Reading the interface of a minibinder, swap by swap

The starting design is a 74-residue minibinder that sets its strands and loops against a DUF4019 domain-containing protein from Pontibacterium sp. Every structure and binding effect described here comes from computation, and none has been measured in a laboratory.

Target sequence: MTKFSEAVSNSEDWLKITDHESSSESWLAASPYFQTQISCRDWEKQFSQARGPLGAVLSRTVDDAQGYTPPSDIPSGEYVIVTFVTNFENKPGVIESVTNQKQPDGRWAVVGYFIK

Starting design: MSKKIKKLLEKFLKEVEKELKNGKINPEDGIVQAEVPYSENLYLYFTAFLEYDEEKKEYYVSGPINPFYFKKKQ

Predicted structure:
Amino acid sequence: MTKFSEAVSNSEDWLKITDHESSSESWLAASPYFQTQISCRDWEKQFSQARGPLGAVLSRTVDDAQGYTPPSDIPSGEYVIVTFVTNFENKPGVIESVTNQKQPDGRWAVVGYFIK
Amino acid sequence: MSKKIKKLLEKFLKEVEKELKNGKINPEDGIVQAEVPYSENLYLYFTAFLEYDEEKKEYYVSGPINPFYFKKKQ
């Protein structure tokens, strides 16, 4: 059992939303900090262009989960980056990175998503 | 946004503009994303949009930037 199992679960739950191309729902489910960084409309545009072409998920495996301390111009608190190796219908071996921020109530919420 | 992040963002945007001009990126992709080194164990994630200027009849670099933090894998 990993130290960051709750952050991993939060990342997996959030990715289920993105798997169904529900970009407005994924934005709404993300942290308030995420929502201040990008509008829902810009997120939908970014998501459709970066993730949309990859197609359906064939398999997804947790690769790593690491904590980090943010620099001073990022809200202080606990952050965990969870990475996955994901095989998409149109592209195998993609790295998905989900950044999680611990909320004041102790829950985790997404503050970032990156695929390469 | 800190001065360090602003400098990294400006460098990223200049590089995207250069690559767009040189034909190294397809403007119809609409987006460019990159990991940018920030510290010993941390990268920043930057996004730029590629948009069409109807007046000038050319693509240009625009966009909000979402600095998401990563740790470099050991």
């Amino acid at each position: 059992m990993t130290k960051f199992s709750e952050a991993v679960s939060n990342s997996e739950d959030w990715l289920k939303i993105t798997d169904h191309e529900s970009s407005s729902e994924s934005w709404l489910a993300a942290s308030p900090y995420f929502q201040t960084q990008i509008s829902c409309r810009d997120w939908e545009k970014q998501f459709s262009q970066a993730r949309g072409p990859l197609g359906a998920v064939l398999s997804r495996t947790v690769d790593d989960a690491q904590g980090y301390t943010p620099p001073s111009d990022i809200p202080s608190g606990e952050y965990v980056i969870v990475t996955f190796v994901t095989n998409f219908e149109n592209k195998p071996g993609v790295i998905e990175s989900v950044t999680n921020q611990k909320q004041p109530d102790g829950r985790w919420a997404v503050v970032g998503y990156f695929i390469k | 946004m800190s001065k360090k992040i602003k400098k990294l963002l400006e460098k990223f945007l200049k590089e995207v503009e250069k690559e767009l001009k040189n034909g190294k990126i397809n403007p119809e992709d609409g987006i460019v994303q990159a990991e940018v080194p920030y510290s010993e164990n941390l990268y920043l994630y930057f996004t730029a949009f590629l948009e069409y200027d109807e007046e000038k009849k050319e693509y240009y670099v625009s966009g909000p930037i979402n600095p998401f933090y990563f740790k470099k894998k050991q």

On the target's helical side, binder Phe49 lies against Asp42, Lys45 and Gln46, and binder Glu51 forms a salt bridge with Lys45. Binder Phe68, Tyr69 and Phe70 reach the target's strands and nearby residues, including Val111, Thr99 and Phe114. Binder Glu35 pairs with target Lys116, and binder Ser2 hydrogen-bonds to target Asp73.

All swaps are in the binder. Each variant is built from and compared with the baseline, meaning the best design so far.

How does proline in place of Lys72 look for binding? Prediction: unremarkable, with binding about unchanged. This strand lysine has no steady hold on the target, and proline only grazes target Gln66. Neighbouring binder Lys71 loses its hydrogen bond to the backbone of target Gly67 at no evident net cost. The baseline stays.

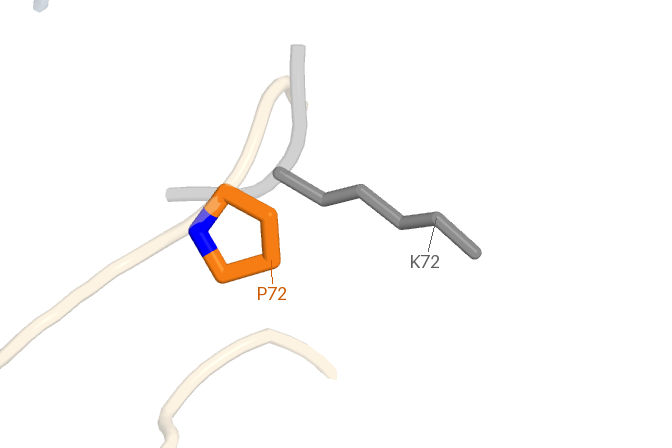
Proline in place of Lys72, with the old side chain gray and the new one orange; target residues, blue in these close-ups, are too distant to appear here. Throughout, dashed lines are the polar contacts of just the one model drawn; the discussion ignores those that don't recur across predictions.

What do tyrosine in place of Ser2, aspartate in place of Glu51 and alanine in place of Phe70 do to binding? Prediction: they impair it. The variant has no reliable pose, so its contacts cannot be read. The original residues engage target Asp73, Lys45, and Ser97 with Phe114, respectively. Removing the Phe70 ring could leave a gap, but any of the swaps may be responsible.

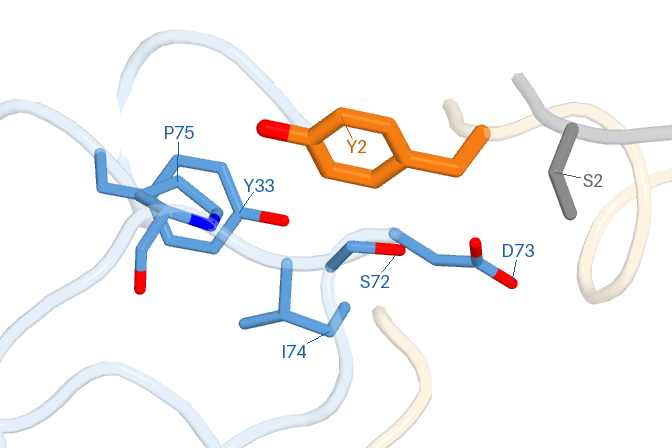
Tyrosine in place of Ser2, with target Tyr33, Ser72, Asp73, Ile74 and Pro75.

How would you rate aspartate in place of Glu51, threonine in place of Ile65 and proline in place of Lys72? Prediction: beneficial, most likely. The shorter Asp51 keeps the salt bridge to target Lys45. In a binder loop, Ile65 only brushes target Gln37, whereas Thr65 settles against target Ile38. Binder Tyr38 also gains contact with target Asp73. Since proline alone changes little, the smaller threonine is a plausible contributor, though it is not isolated. All three swaps enter the baseline.

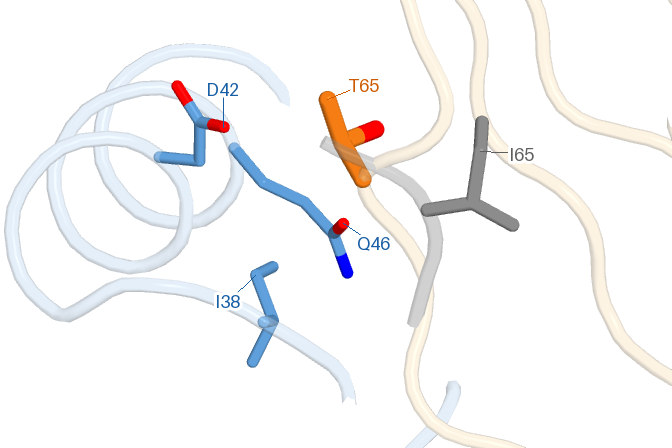
Threonine in place of Ile65 near target Ile38, Asp42 and Gln46, with the old binder laid onto the new pose.

Consider methionine in place of Ile31, phenylalanine in place of Asn41 and valine in place of Phe70. Do they raise, lower or preserve binding? Prediction: they lower it. Met31 adds target Ala50 to its contacts, while Phe41, like the asparagine, finds no steady partner. Phe70 rests on target Ile81 in this baseline, and Val70 meets target Phe114 instead. The lost ring and an unpartnered greasy side chain may outweigh the extra packing.

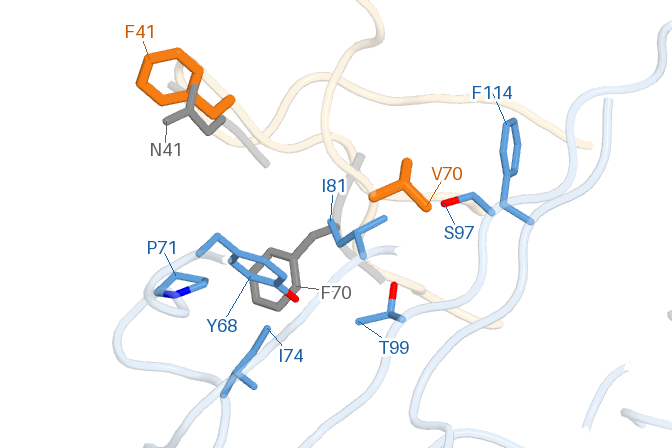
Valine in place of Phe70 and phenylalanine in place of Asn41, with target residues including Tyr68, Ile81 and Phe114.

Suppose you need a binder at least as good as the baseline. Does arginine in place of Lys71 clear that bar? Prediction: yes, it roughly matches it. Lysine just reaches target Ile81, while arginine lies against target Phe114 and near the positive target Lys116. Better packing and charge repulsion may cancel. The swap is not carried forward.

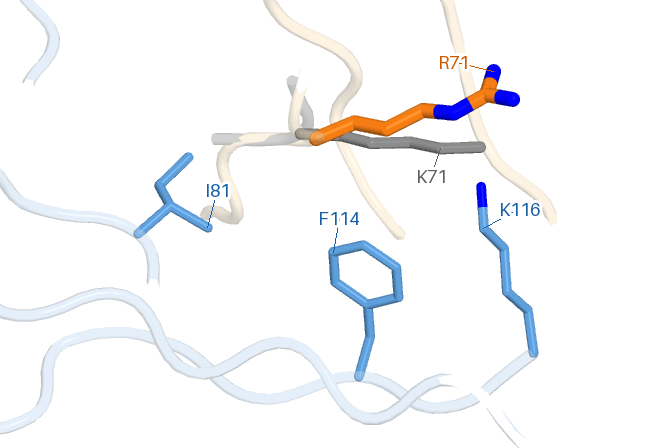
Arginine in place of Lys71, with target Ile81, Phe114 and Lys116.

How do alanine in place of Met1, glutamine in place of Gly30 and isoleucine in place of Tyr69 look for binding? Prediction: poor; binding deteriorates. Ala1 gives up only a faint contact. Gln30 gains a hydrogen bond to target Gln49, and Ile69 packs against target Gly112, Tyr113 and Phe114, a region the tyrosine hardly reaches. These gains do not explain the decline. Losses elsewhere might: binder Tyr38 leaves target Asp73, and binder Tyr45 loses its bond to the backbone of target Ile115.

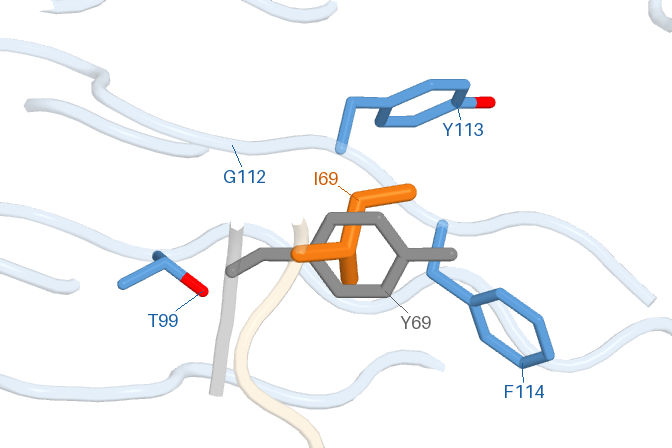
Isoleucine in place of Tyr69, with target Thr99, Gly112, Tyr113 and Phe114.

What do proline in place of Leu42, phenylalanine in place of Tyr45 and valine in place of Phe70 do to binding? Prediction: they impair it severely. No trustworthy pose emerges. In the baseline, Leu42 touches target Pro71, Tyr45 engages target Phe114 and the Ile115 backbone, and Phe70 covers target Ile81. Proline lacks the backbone NH used in strand pairing, so at position 42 it may disturb the binder's own sheet. The other swaps could contribute too.

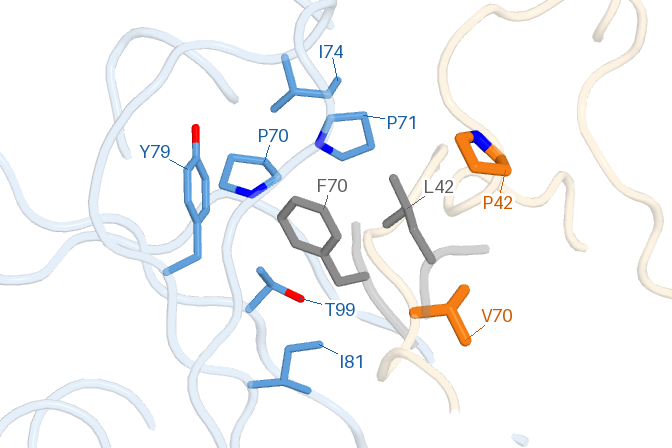
Valine in place of Phe70 and proline in place of Leu42, with target residues including Pro71, Ile74 and Ile81.

How would you rate glycine in place of Tyr45, leucine in place of Phe68 and asparagine in place of Tyr69? Prediction: strongly beneficial, most likely. Phe68 only skims target Val111 and Gly112. Leu68 nestles among target Tyr33, Ile74, Tyr79 and Val111, and its backbone hydrogen-bonds to target Thr99 and the Val111 backbone. Asn69 replaces the tyrosine's glancing contacts with a bond to the backbone of target Tyr113 and packing on Tyr113 and Phe114. The backbone of binder Phe70 now bonds to target Ser97.

Gly45 gives up most of the tyrosine's contact, and the salt bridge from binder Glu35 to target Lys116 goes as well. Shedding aromatic bulk seems to let the loop sit close enough for backbone bonding, although no single swap can be credited. This variant becomes the baseline.

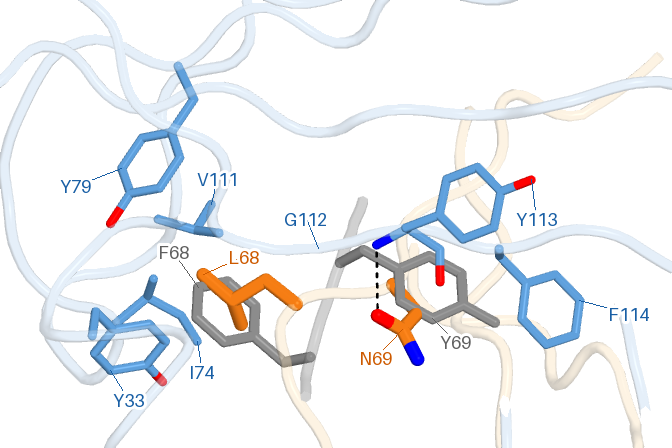
Leucine in place of Phe68 and asparagine in place of Tyr69, with target residues including Tyr33, Tyr79, Val111 and Tyr113.

Consider isoleucine in place of Thr47, proline in place of Asn69 and glutamate in place of Pro72. Do they raise, lower or preserve binding? Prediction: they lower it sharply. Ile47 still meets target Gln46. Pro69, unable to donate a hydrogen bond, loses the link to target Tyr113, and binder Leu68 loses its backbone bonds too. Pro72 packs against target Ile81 and Thr83 in this baseline, contacts that glutamate abandons. Together these losses probably unseat the loop.

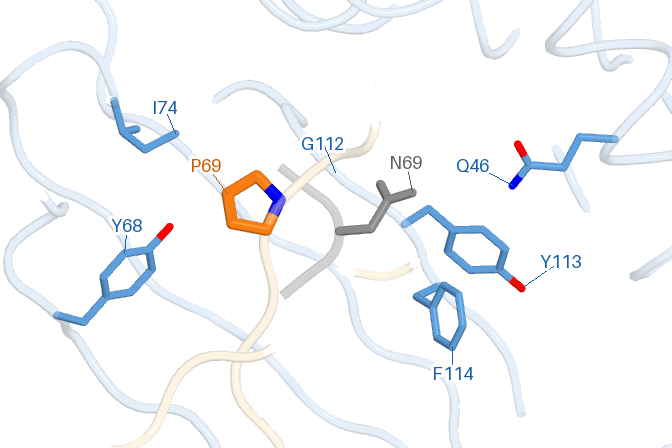
Proline in place of Asn69, with target residues including Gly112, Tyr113 and Phe114.

Does a variant with alanine in place of Gly30, leucine in place of Pro67 and leucine in place of Lys71 at least equal the baseline? Prediction: no, it falls short. Ala30 has no steady contact. Leu67 keeps target Phe34 and Ile38 but loses Gln37, and Leu71 moves from target Ile95 and Ser97 to Lys116. Binder Glu35 regains its salt bridge, yet binder Phe49 slips off target Asp42 and Lys45. Without the rigid proline, the loop may position the binder less well.

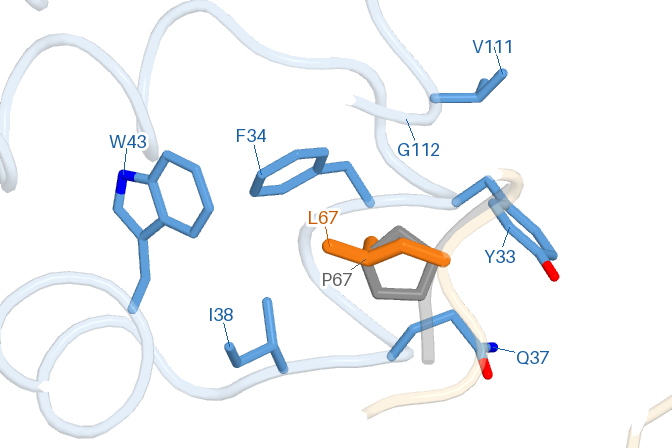
Leucine in place of Pro67, with target residues including Phe34, Gln37 and Ile38.

How does arginine in place of Lys71 look on the present baseline? Prediction: promising; binding improves. Lysine lies against target Ile95 and Ser97, whereas arginine spans Ser97 and Lys116, despite the like charge. Binder Glu35 recovers its salt bridge to target Lys116, perhaps easing the repulsion, and binder Pro72 gains contact with target Tyr68. The same swap made little difference earlier, so its value appears to depend on the reseated loop. Arg71 joins the baseline.

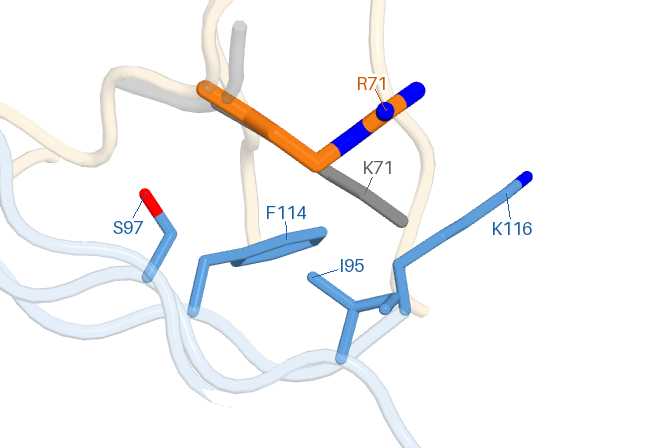
Arginine in place of Lys71, with target Ile95, Ser97, Phe114 and Lys116.

What does serine in place of Asn66 do to binding? Prediction: essentially nothing. Asparagine hardly reaches target Gln37, while serine hydrogen-bonds to it, including backbone to backbone. Such bonds may simply replace bonds to water, bringing little net gain. The baseline keeps Asn66.

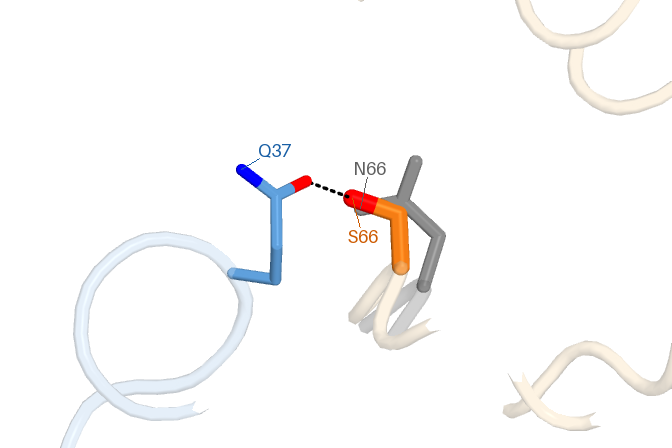
Serine in place of Asn66, beside target Gln37.

How would you rate lysine in place of Glu10, serine in place of Thr65 and serine in place of Arg71? Prediction: harmful, most likely. Position 10, on the binder's helix, has no steady target contact either way. Ser65 preserves threonine's packing on target Ile38 and hydrogen bond to target Gln46. Ser71 still touches target Lys116 but loses Ser97, which makes its short reach the most visible suspect.

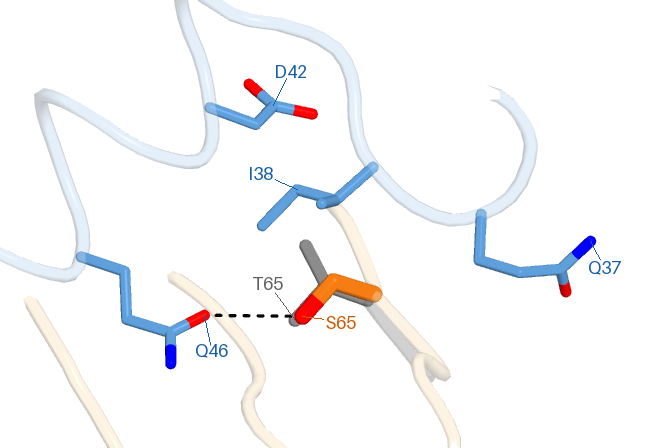
Serine in place of Thr65, with target Gln37, Ile38, Asp42 and Gln46.

Consider lysine in place of Asn41. Does it raise, lower or preserve binding? Prediction: it roughly preserves it. The longer side chain turns a faint touch on target Tyr68 into packing, while binder Glu35 loses contact with target Phe114. The exchange seems even, and Asn41 stays.

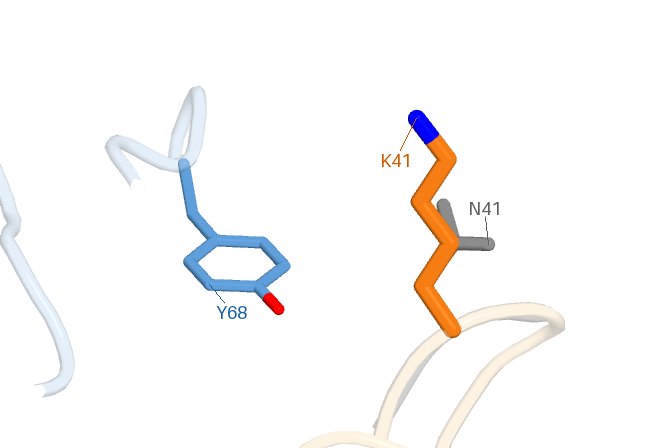
Lysine in place of Asn41, beside target Tyr68.

Does a variant with aspartate in place of Glu35, leucine in place of Phe49 and lysine in place of Arg71 hold its own against the baseline? Prediction: no, it falls short. Asp35 keeps target Phe114 but loses the salt bridge to Lys116, presumably for lack of length. Leu49 touches the same target residues as the ring, Asp42, Lys45 and Gln46. Lys71 only skims target Ser97 and Phe114, and this reversal of a favorable swap probably accounts for some of the decline.

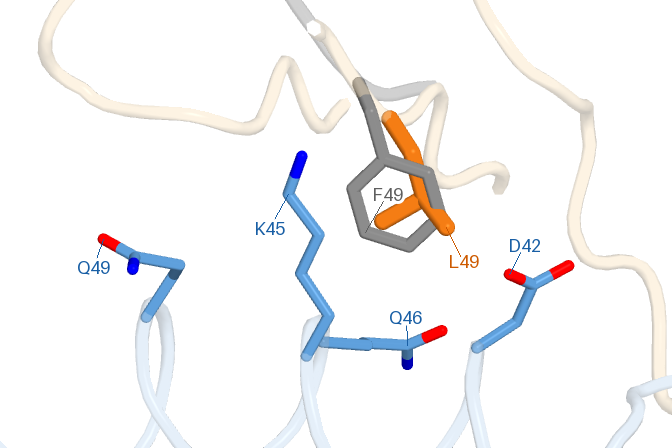
Leucine in place of Phe49, with target Asp42, Lys45, Gln46 and Gln49.

How do histidine in place of Phe49, glycine in place of Thr65 and glutamate in place of Arg71 look for binding? Prediction: very poor; binding deteriorates greatly. His49 gains a hydrogen bond to target Gln49 but leaves Asp42. Gly65 loses the bond to target Gln46 and most contact with Ile38. Glu71 forms a salt bridge with target Lys116 but leaves Ser97, and binder Leu68 loses its hold on target Tyr79 and Thr99. Complementary charge apparently cannot make up for the looser fit.

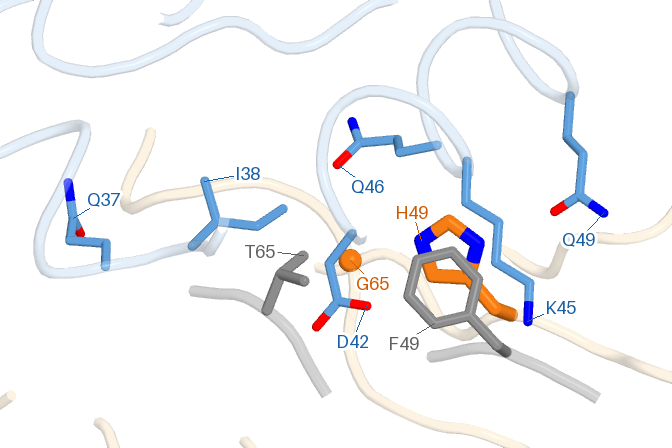
Histidine in place of Phe49 and glycine in place of Thr65, with target residues including Ile38, Asp42, Gln46 and Gln49.

What does glutamine in place of Arg71 do to binding? Prediction: it impairs it severely. Glutamine removes the like charge beside target Lys116, but makes only glancing contact with that residue and with target Ile95, Ser97 and Phe114. Binder Pro72 also comes off target Tyr68. This lone swap suggests that arginine's long side chain and flat tip supply packing worth more than any repulsion costs.

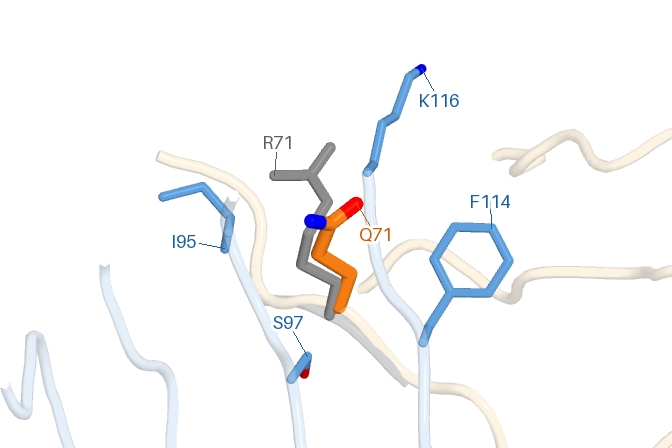
Glutamine in place of Arg71, with target Ile95, Ser97, Phe114 and Lys116.

How would you rate valine in place of Ala34, lysine in place of Leu42 and leucine in place of Phe49? Prediction: very harmful, most likely. Each keeps its partners: Val34 grazes target Phe114, Lys42 lies against target Tyr68 and Ile81, and Leu49 meets target Asp42, Lys45 and Gln46. Elsewhere, new contacts appear while others go, including the bond from binder Ser2 to target Asp73. The contacts do not explain so large a drop, though a charge beside hydrophobic Ile81 may be costly.

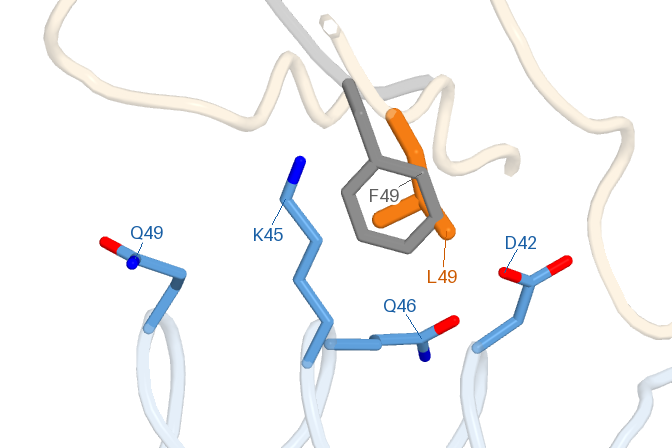
Leucine in place of Phe49, shown with target Asp42, Lys45, Gln46 and Gln49.

Consider histidine in place of Ser2, tyrosine in place of Phe49 and glutamine in place of Arg71. Do they raise, lower or preserve binding? Prediction: they lower it sharply. His2 bonds to the backbone of target Asp73 and extends to Ile74 and Pro75. Tyr49 bonds to the backbone of target Gln46 but leaves Asp42 and Lys45, while binder Ile31, Thr47 and Thr65 lose contacts with Gln46. Gln71 bonds to target Ser97 but no longer packs on Lys116. Glutamine there causes a large predicted loss by itself, so the other swaps are hard to judge.

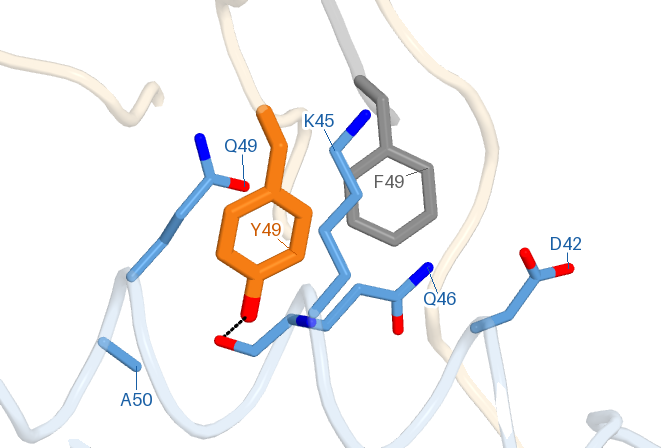
Tyrosine in place of Phe49, with target Asp42, Lys45, Gln46, Gln49 and Ala50.

The best design overall carries Gly45, Asp51, Thr65, Leu68, Asn69, Arg71 and Pro72. It is predicted to bind far better than the starting design, with a confidently modelled interface.

Final design: MSKKIKKLLEKFLKEVEKELKNGKINPEDGIVQAEVPYSENLYLGFTAFLDYDEEKKEYYVSGPTNPLNFRPKQ

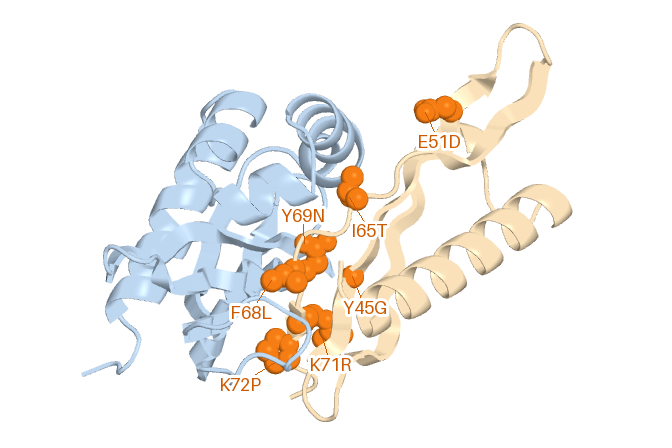
The final complex, with the target pale blue, the binder pale orange and the side chains that differ from the start as orange spheres.

For this target, the predictions favor a binder whose residues 67 to 72 lie close against the surface. Pro67 meets target Phe34, Gln37 and Ile38, and Leu68 fills the hydrophobic patch of target Tyr33, Ile74, Tyr79 and Val111. Asn69 offers a small polar side chain to the backbone of target Tyr113, while Phe70 and Pro72 cover target Ile81. Backbone bonds to target Ser97, Thr99 and Val111 secure this stretch, in a design with glycine at binder position 45. The clearest single preference is for arginine at binder position 71, reaching target Ser97 and Lys116, with Glu35 nearby to pair with that lysine.

On the target's helices, the favored design places Thr65 against Ile38 and Gln46, the Phe49 ring across Asp42, Lys45 and Gln46, and an acid at binder position 51 beside Lys45.

The predictions argue against shorter side chains at binder position 71. More tentatively, since these swaps come in groups, they disfavor proline at 42 or 69, lysine at 42, and replacing Phe49, Pro67 or Phe70. An added hydrogen bond or salt bridge does not by itself ensure better predicted binding, especially when nearby packing is lost.